Interviewer: What surface does this nanobody cover on its target, a post-transcriptional regulator from Vagococcus carniphilus?

Designer: It covers a helical face of mixed polar and hydrophobic side chains, along with a neighbouring loop. The structures and binding effects we discuss all come from computation, not measurement.

Interviewer: The target sequence is MTKISRTKRWLLKSVVKDWLNNLASNGYQGVTENDVWEYLCEYRWKKSSPETIALIKEDIEKMTPNEFFDYQQMKAMMTNDCQNIDDLM

The starting nanobody is EVQLVESGGGLVQPGGSLRLSCVGSGRYFRNGAIGWYRQAPGQEPEFLARILGGRIAQYADSVKGRFTISRDLAKSTVYLQMDYLKPEDTAVYYCNADIRMRGYDAWGQGTQVTVSS

This is the structural model for those sequences.
């Protein structure tokens, strides 16, 4: 799992916002910057991130909506299994 | 296996509203991507909206601003709120569960919506 410093998050904030704006213009709603950072740090860059800010920017710009939504669907299926136990109460 | 049942269709006047419901069962329904499509006679099916993970949604341009998709996880139900309905919204409306990780789709039987004076 790769952790991204608060400083790097600030430096890359505009790249993430631009990606989200393009996503929104294609009809998507409800995706936050934190959703993007979670995907990057916990899944896409689980083993290692690109070494430089320029390479990180390029990788974010290559990220497709389908890759991101596949992660969101996988995460949702893993998370809600525990809630079903509580519903049986 | 995923089973889906649509309801809430009917006859409504232009400018009116309807809320469709899709009740489903199974883990893939509760957690997966659930969408709405419609098909008018002699037309290809048209994507309307989908919801992923309970809060992330995508809308077709043709219905953006008029239709709203939502999910009630406790009731295993996905809703399509349709406002400002027009005669061209007349169609059979289908609920779909898209499970891309498994290459598998499930469809309901459809509910008729008719917008007419």

With each chain numbered sequentially, what sits where?

Designer: The binder's CDR2 lies along the target loop from G27 to V31, reaching D35 and F69. CDR3 meets target Q73, and CDR1 lies by target M77. Both chains have a Y28, so I'll specify which.

Interviewer: Each step alters the binder and is compared with the parent, the best design so far. What about I to S at position 56 and Q to F at position 58?

Designer: That ranks lower. In CDR2, I56 rests against target V31, F69 and Q72, while Q58 hydrogen-bonds to target Y28. Serine has less hydrophobic surface and phenylalanine cannot form that bond, but the variant's placement is too uncertain to confirm either explanation.

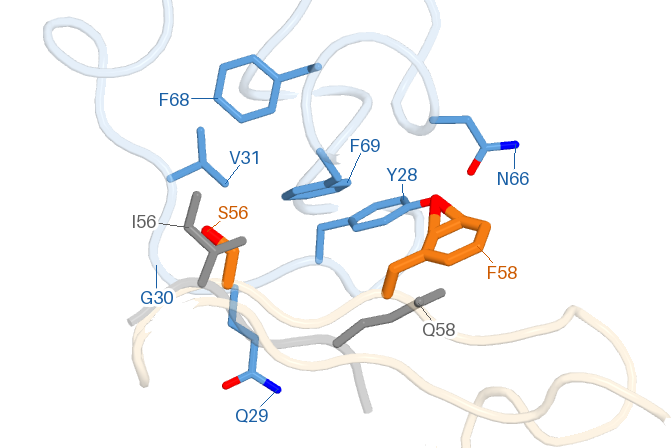
I to S at position 56 and Q to F at position 58 near target Y28, V31 and F69, with old side chains gray, new ones orange and target residues blue. Only one of the repeated predictions is pictured each time, with dashes for its possible hydrogen bonds; only those that persist from model to model count as bonds in the text.

Interviewer: And R to K at position 50, with D to A at position 98?

Designer: This ranks higher and becomes the parent. K50 lies against target Y28, where arginine made a hydrogen bond, and A98 keeps the backbone bond to target Q73. In CDR3, R100 and M101 gain contact with target N66 and D70, although binder Y28, N31 and I56 lose some packing. Removing an acid near the acidic D70 may help, but neither change is isolated.

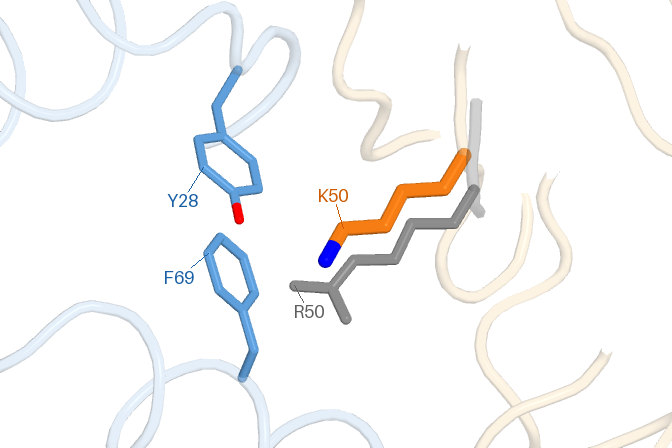
R to K at position 50, beside target Y28 and F69.

Interviewer: Next come R to K at position 55, A to T at 57, A to N at 98 and R to L at 102.

Designer: They are predicted to stabilize the complex, and all carry forward. K55 keeps the salt bridge to target D35 while losing a bond to the G30 backbone. T57 and N98 preserve backbone bonds to target Q29 and Q73, and K50 gains a hydrogen bond to target Y28. Leucine at 102 plausibly suits the hydrophobic target M77, though the credit is shared.

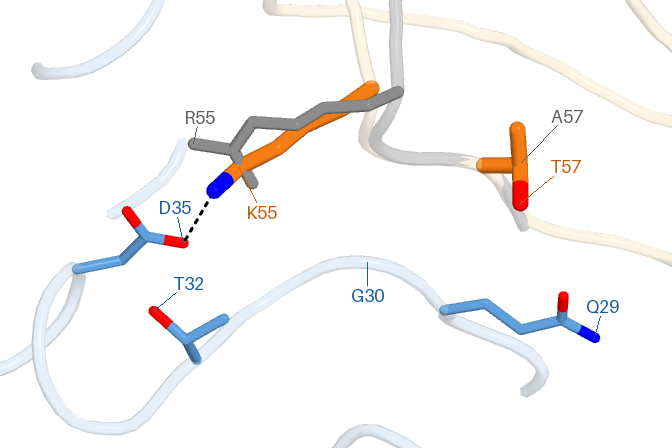
R to K at position 55 and A to T at position 57, with target Q29, G30 and D35.

Interviewer: What follows from Y to N at position 59, N to Q at 98, R to Y at 100 and M to H at 101?

Designer: A far lower rank. Positions 59 and 98 keep their backbone bonds. Y100 meets target Q73 but gives up arginine's contact with N66 and salt bridge to D70. H101 also leaves target D70, retaining M74. Losing that charge pair is a likely cost.

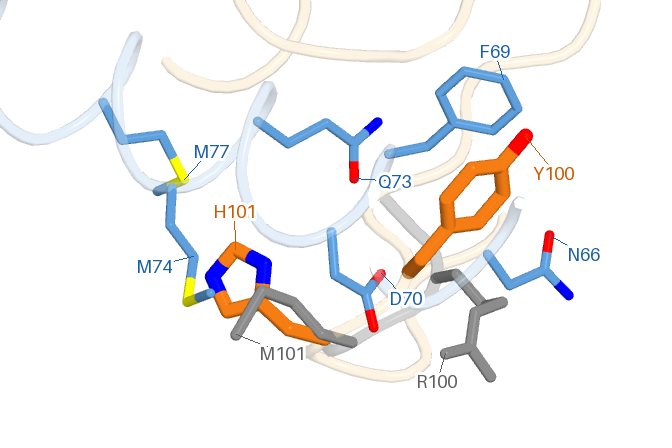
R to Y at position 100 and M to H at position 101, near target N66, D70, Q73 and M74.

Interviewer: How about I to L at position 56 and I to S at 99?

Designer: The pair is predicted to destabilize the complex greatly. The parent's I56 touches target V31 and F69, and its I99 touches M77. Leucine branches differently and serine is small and polar, so both hydrophobic contacts could suffer, but no reliable binding geometry emerges.

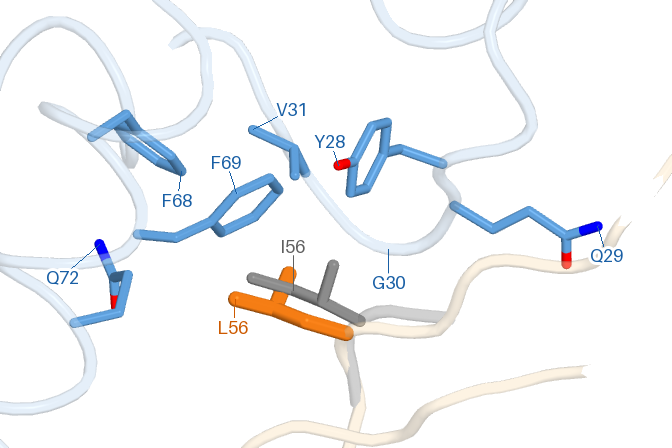
I to L at position 56, near target V31 and F69.

Interviewer: Suppose we take A to Y at position 33 and Y to W at 59?

Designer: The design ranks lower. In CDR1, A33 only grazes target Q73, whereas Y33 reaches F69. W59 keeps the backbone bond to target G27. However, binder L52 shifts from target F69 to Q72, and K50 loses its bond to target Y28. The added ring may displace existing packing.

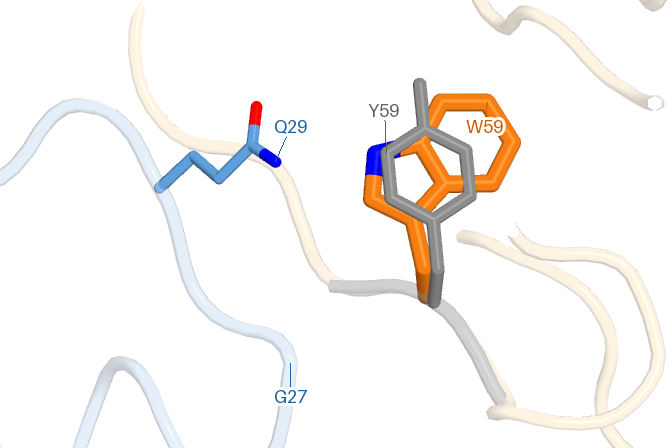
Y to W at position 59, beside target G27 and Q29.

Interviewer: What does I to F at position 56 do, with R to F at 100?

Designer: It ranks much lower. F56 spreads beyond target V31 and F69 to G30, D35 and Q72. F100 touches target D70 and Q73 but cannot form a salt bridge. Binder K50 also parts from target Y28, and M101 from D70. The broader packing apparently fails to repay these losses.

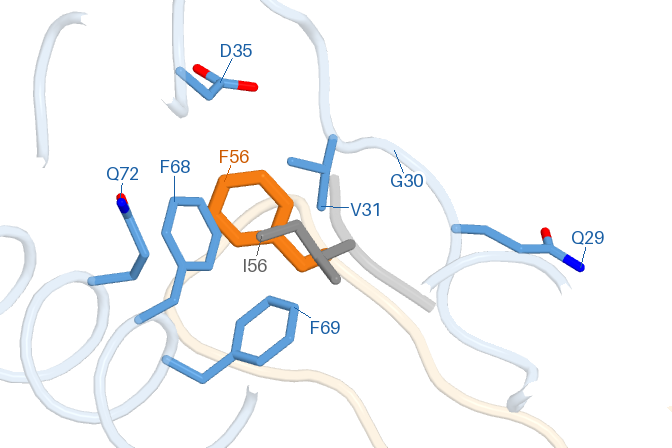
I to F at position 56, among target G30, V31, D35, F69 and Q72.

Interviewer: Now take R to N at position 30, L to P at 52, T to L at 57 and L to R at 102.

Designer: Together they are predicted to destabilize the complex sharply. P52 keeps target F69 and adds Y28 and Q73, while L57 retains its backbone bond. Binder N30 loses arginine's faint contacts, R102 leaves target M77, and K50 disengages from target Y28. Proline may distort CDR2, but the cause is unresolved.

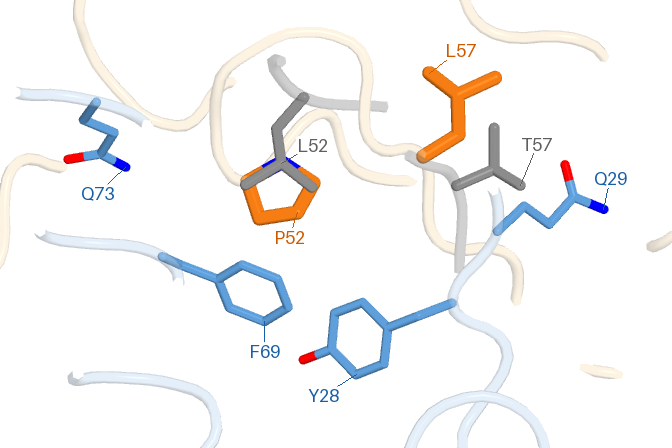
L to P at position 52 and T to L at position 57, with target Y28, Q29, F69 and Q73.

Interviewer: And R to T at position 30, with T to N at 57?

Designer: That version ranks lower. Binder R30 only brushes target N80 and N84, and threonine makes no lasting contact. N57 still bonds to target Q29, backbone to backbone. These small differences do not clearly explain the drop.

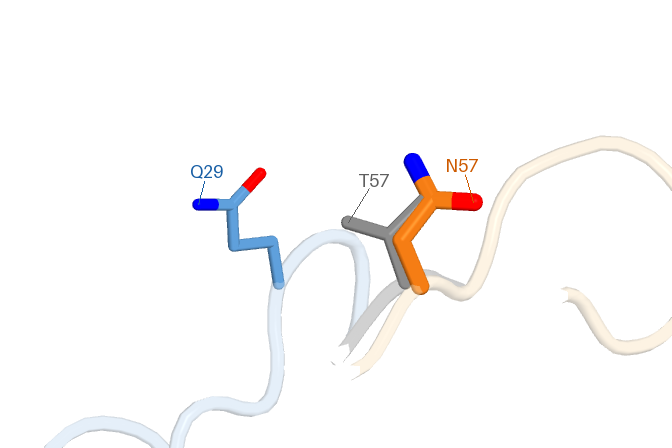
T to N at position 57, beside target Q29.

Interviewer: What of Q to M at position 58 and R to Y at 100?

Designer: The rank falls far lower. The parent's Q58 hydrogen-bonds to target Y28 and the N26 backbone, and R100 pairs with target D70. Methionine is a poor hydrogen-bond partner and tyrosine lacks the charge, though the variant cannot be placed well enough to check.

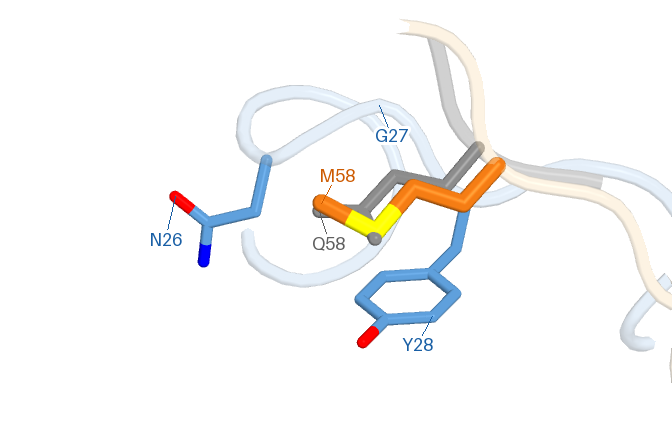
Q to M at position 58, near target N26, G27 and Y28.

Interviewer: Consider L to E at position 52, Y to D at 59, R to K at 100 and L to E at 102.

Designer: Strong destabilization of the complex is predicted. Acids replace the leucines touching target F69 and M77, and the tyrosine beside G27. Hydrophobic partners probably accommodate charge poorly. K100 stays positive, but without a dependable pose its pairing with target D70 is unknown.

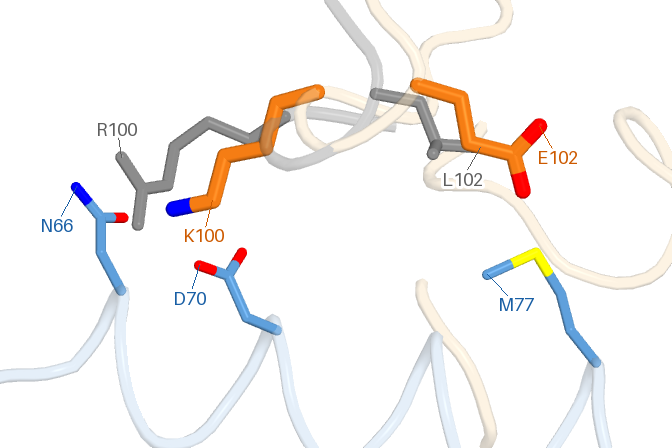
R to K at position 100 and L to E at position 102, laid onto the parent's pose near target N66, D70 and M77.

Interviewer: How do R to Y at position 27, T to N at 57, M to Y at 101 and L to M at 102 fare?

Designer: They rank lower. Binder Y27 trades a salt bridge to target D81 for packing and a hydrogen bond at M77. Y101 extends beyond target D70 and M74 to Q73 and M77, while N57 and M102 keep their partners. The lost bridge may matter, as may N57, which appeared in an earlier lower-ranked design.

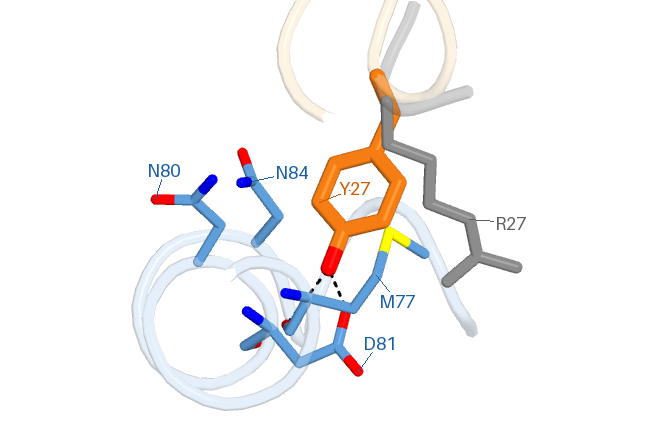
R to Y at position 27, near target M77 and D81.

Interviewer: What happens with N to A at position 31 and Q to K at 58?

Designer: The result ranks higher, giving a new parent. A31 still touches target A76 and M77, without the hydrogen bond to N80. K58 lies along target G27 and Y28, without glutamine's bonds, and binder Y59 loses its backbone bond too. Meanwhile, binder R27 and Y28 settle against target M77, and L52 against Q72. Better packing may outweigh the lost bonds.

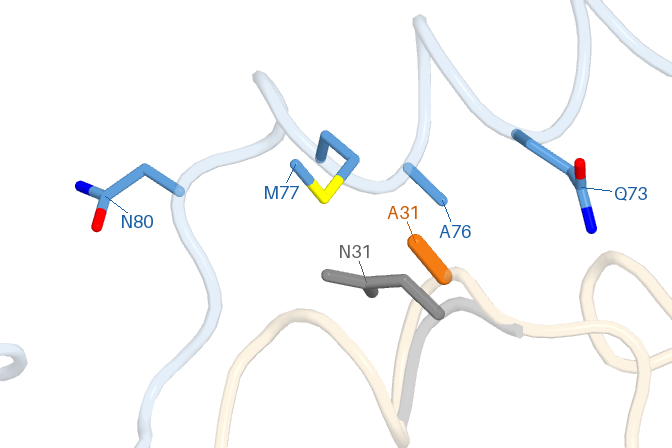
N to A at position 31, beside target A76, M77 and N80.

Interviewer: Then Y to N at position 28 and I to T at 56?

Designer: These are predicted to destabilize the complex. Binder N28 hardly reaches target M77, which the tyrosine ring covered. T56 keeps target V31 and F69 and adds target Y28, but binder L52 loses Q72 and Q73. Both replacements are smaller and more polar, probably weakening hydrophobic packing.

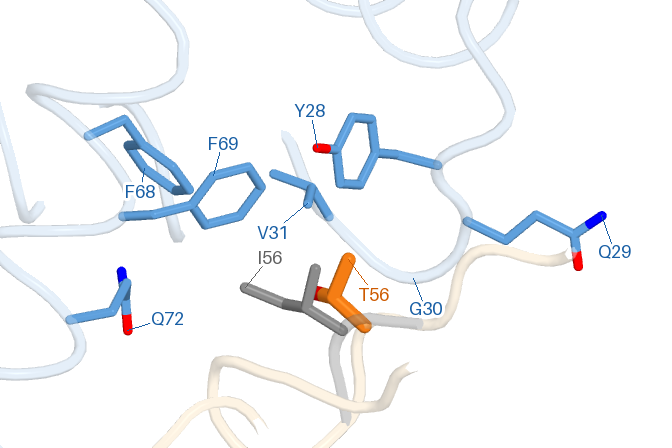
I to T at position 56, near target Y28, V31 and F69.

Interviewer: And Y to E at position 28, with K to A at 58?

Designer: Lower in rank. Binder E28 makes only slight contact with target M77. A58 keeps target Y28 but no longer touches G27. Reduced coverage at either site could account for it.

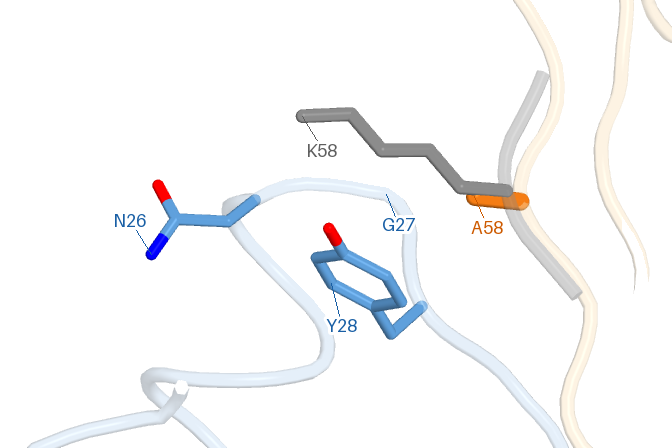
K to A at position 58, beside target G27 and Y28.

Interviewer: What about L to V at position 52 and R to L at 100?

Designer: That ranks far lower. L52 spans target F69, Q72 and Q73, whereas the shorter valine just skims Q73. L100 scarcely meets target N66 and Q73, losing the D70 salt bridge and the backbone bond to Q73. Reach and charge both seem to matter.

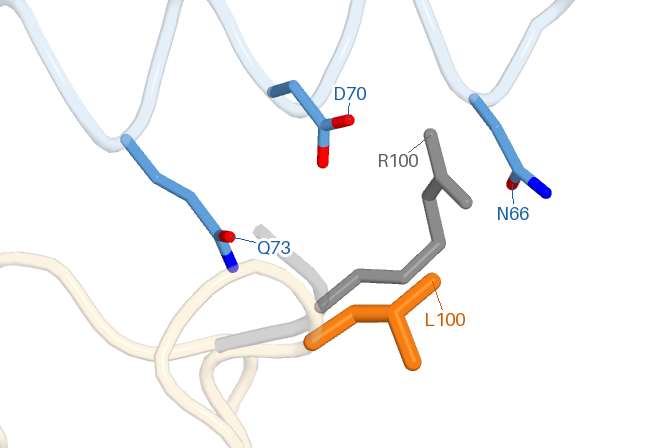
R to L at position 100, near target N66, D70 and Q73.

Interviewer: Which design comes out best?

Designer: The parent that introduced A31 and K58, which also carries K50, K55, T57, N98 and L102. It ranks far higher than the start, with moderate confidence in its predicted interface.

Its sequence is EVQLVESGGGLVQPGGSLRLSCVGSGRYFRAGAIGWYRQAPGQEPEFLAKILGGKITKYADSVKGRFTISRDLAKSTVYLQMDYLKPEDTAVYYCNANIRMLGYDAWGQGTQVTVSS

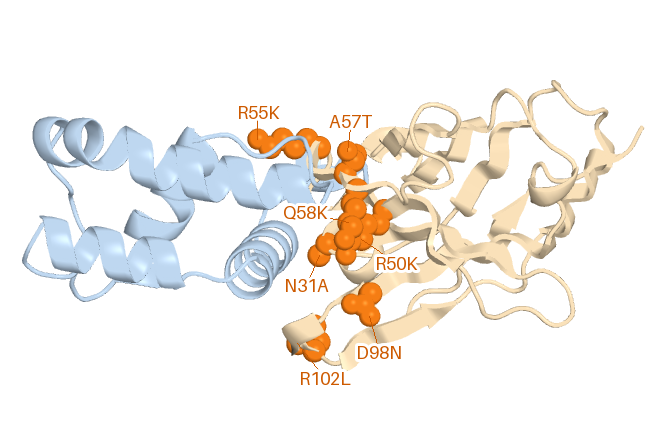
The final complex, with the target pale blue, the binder pale orange and side chains differing from the start as orange spheres.

Interviewer: So what does this target want from a binder?

Designer: The predictions favor leucine at binder position 52 and isoleucine at 56 against the target patch around F69 and V31. They favor arginine at 100 for target D70, and a positive side chain at 55 for D35. Lysines at 50 and 58 flank target Y28, while binder R27, Y28 and a small A31 cover M77. Positions 57 and 98 bond through their backbones, with threonine and asparagine in the best design.

They disfavor replacing binder L52, I56 or R100, putting acids against hydrophobic surfaces, and adding rings merely to touch more of the target. Since the changes always come in groups, each single-position preference remains an inference.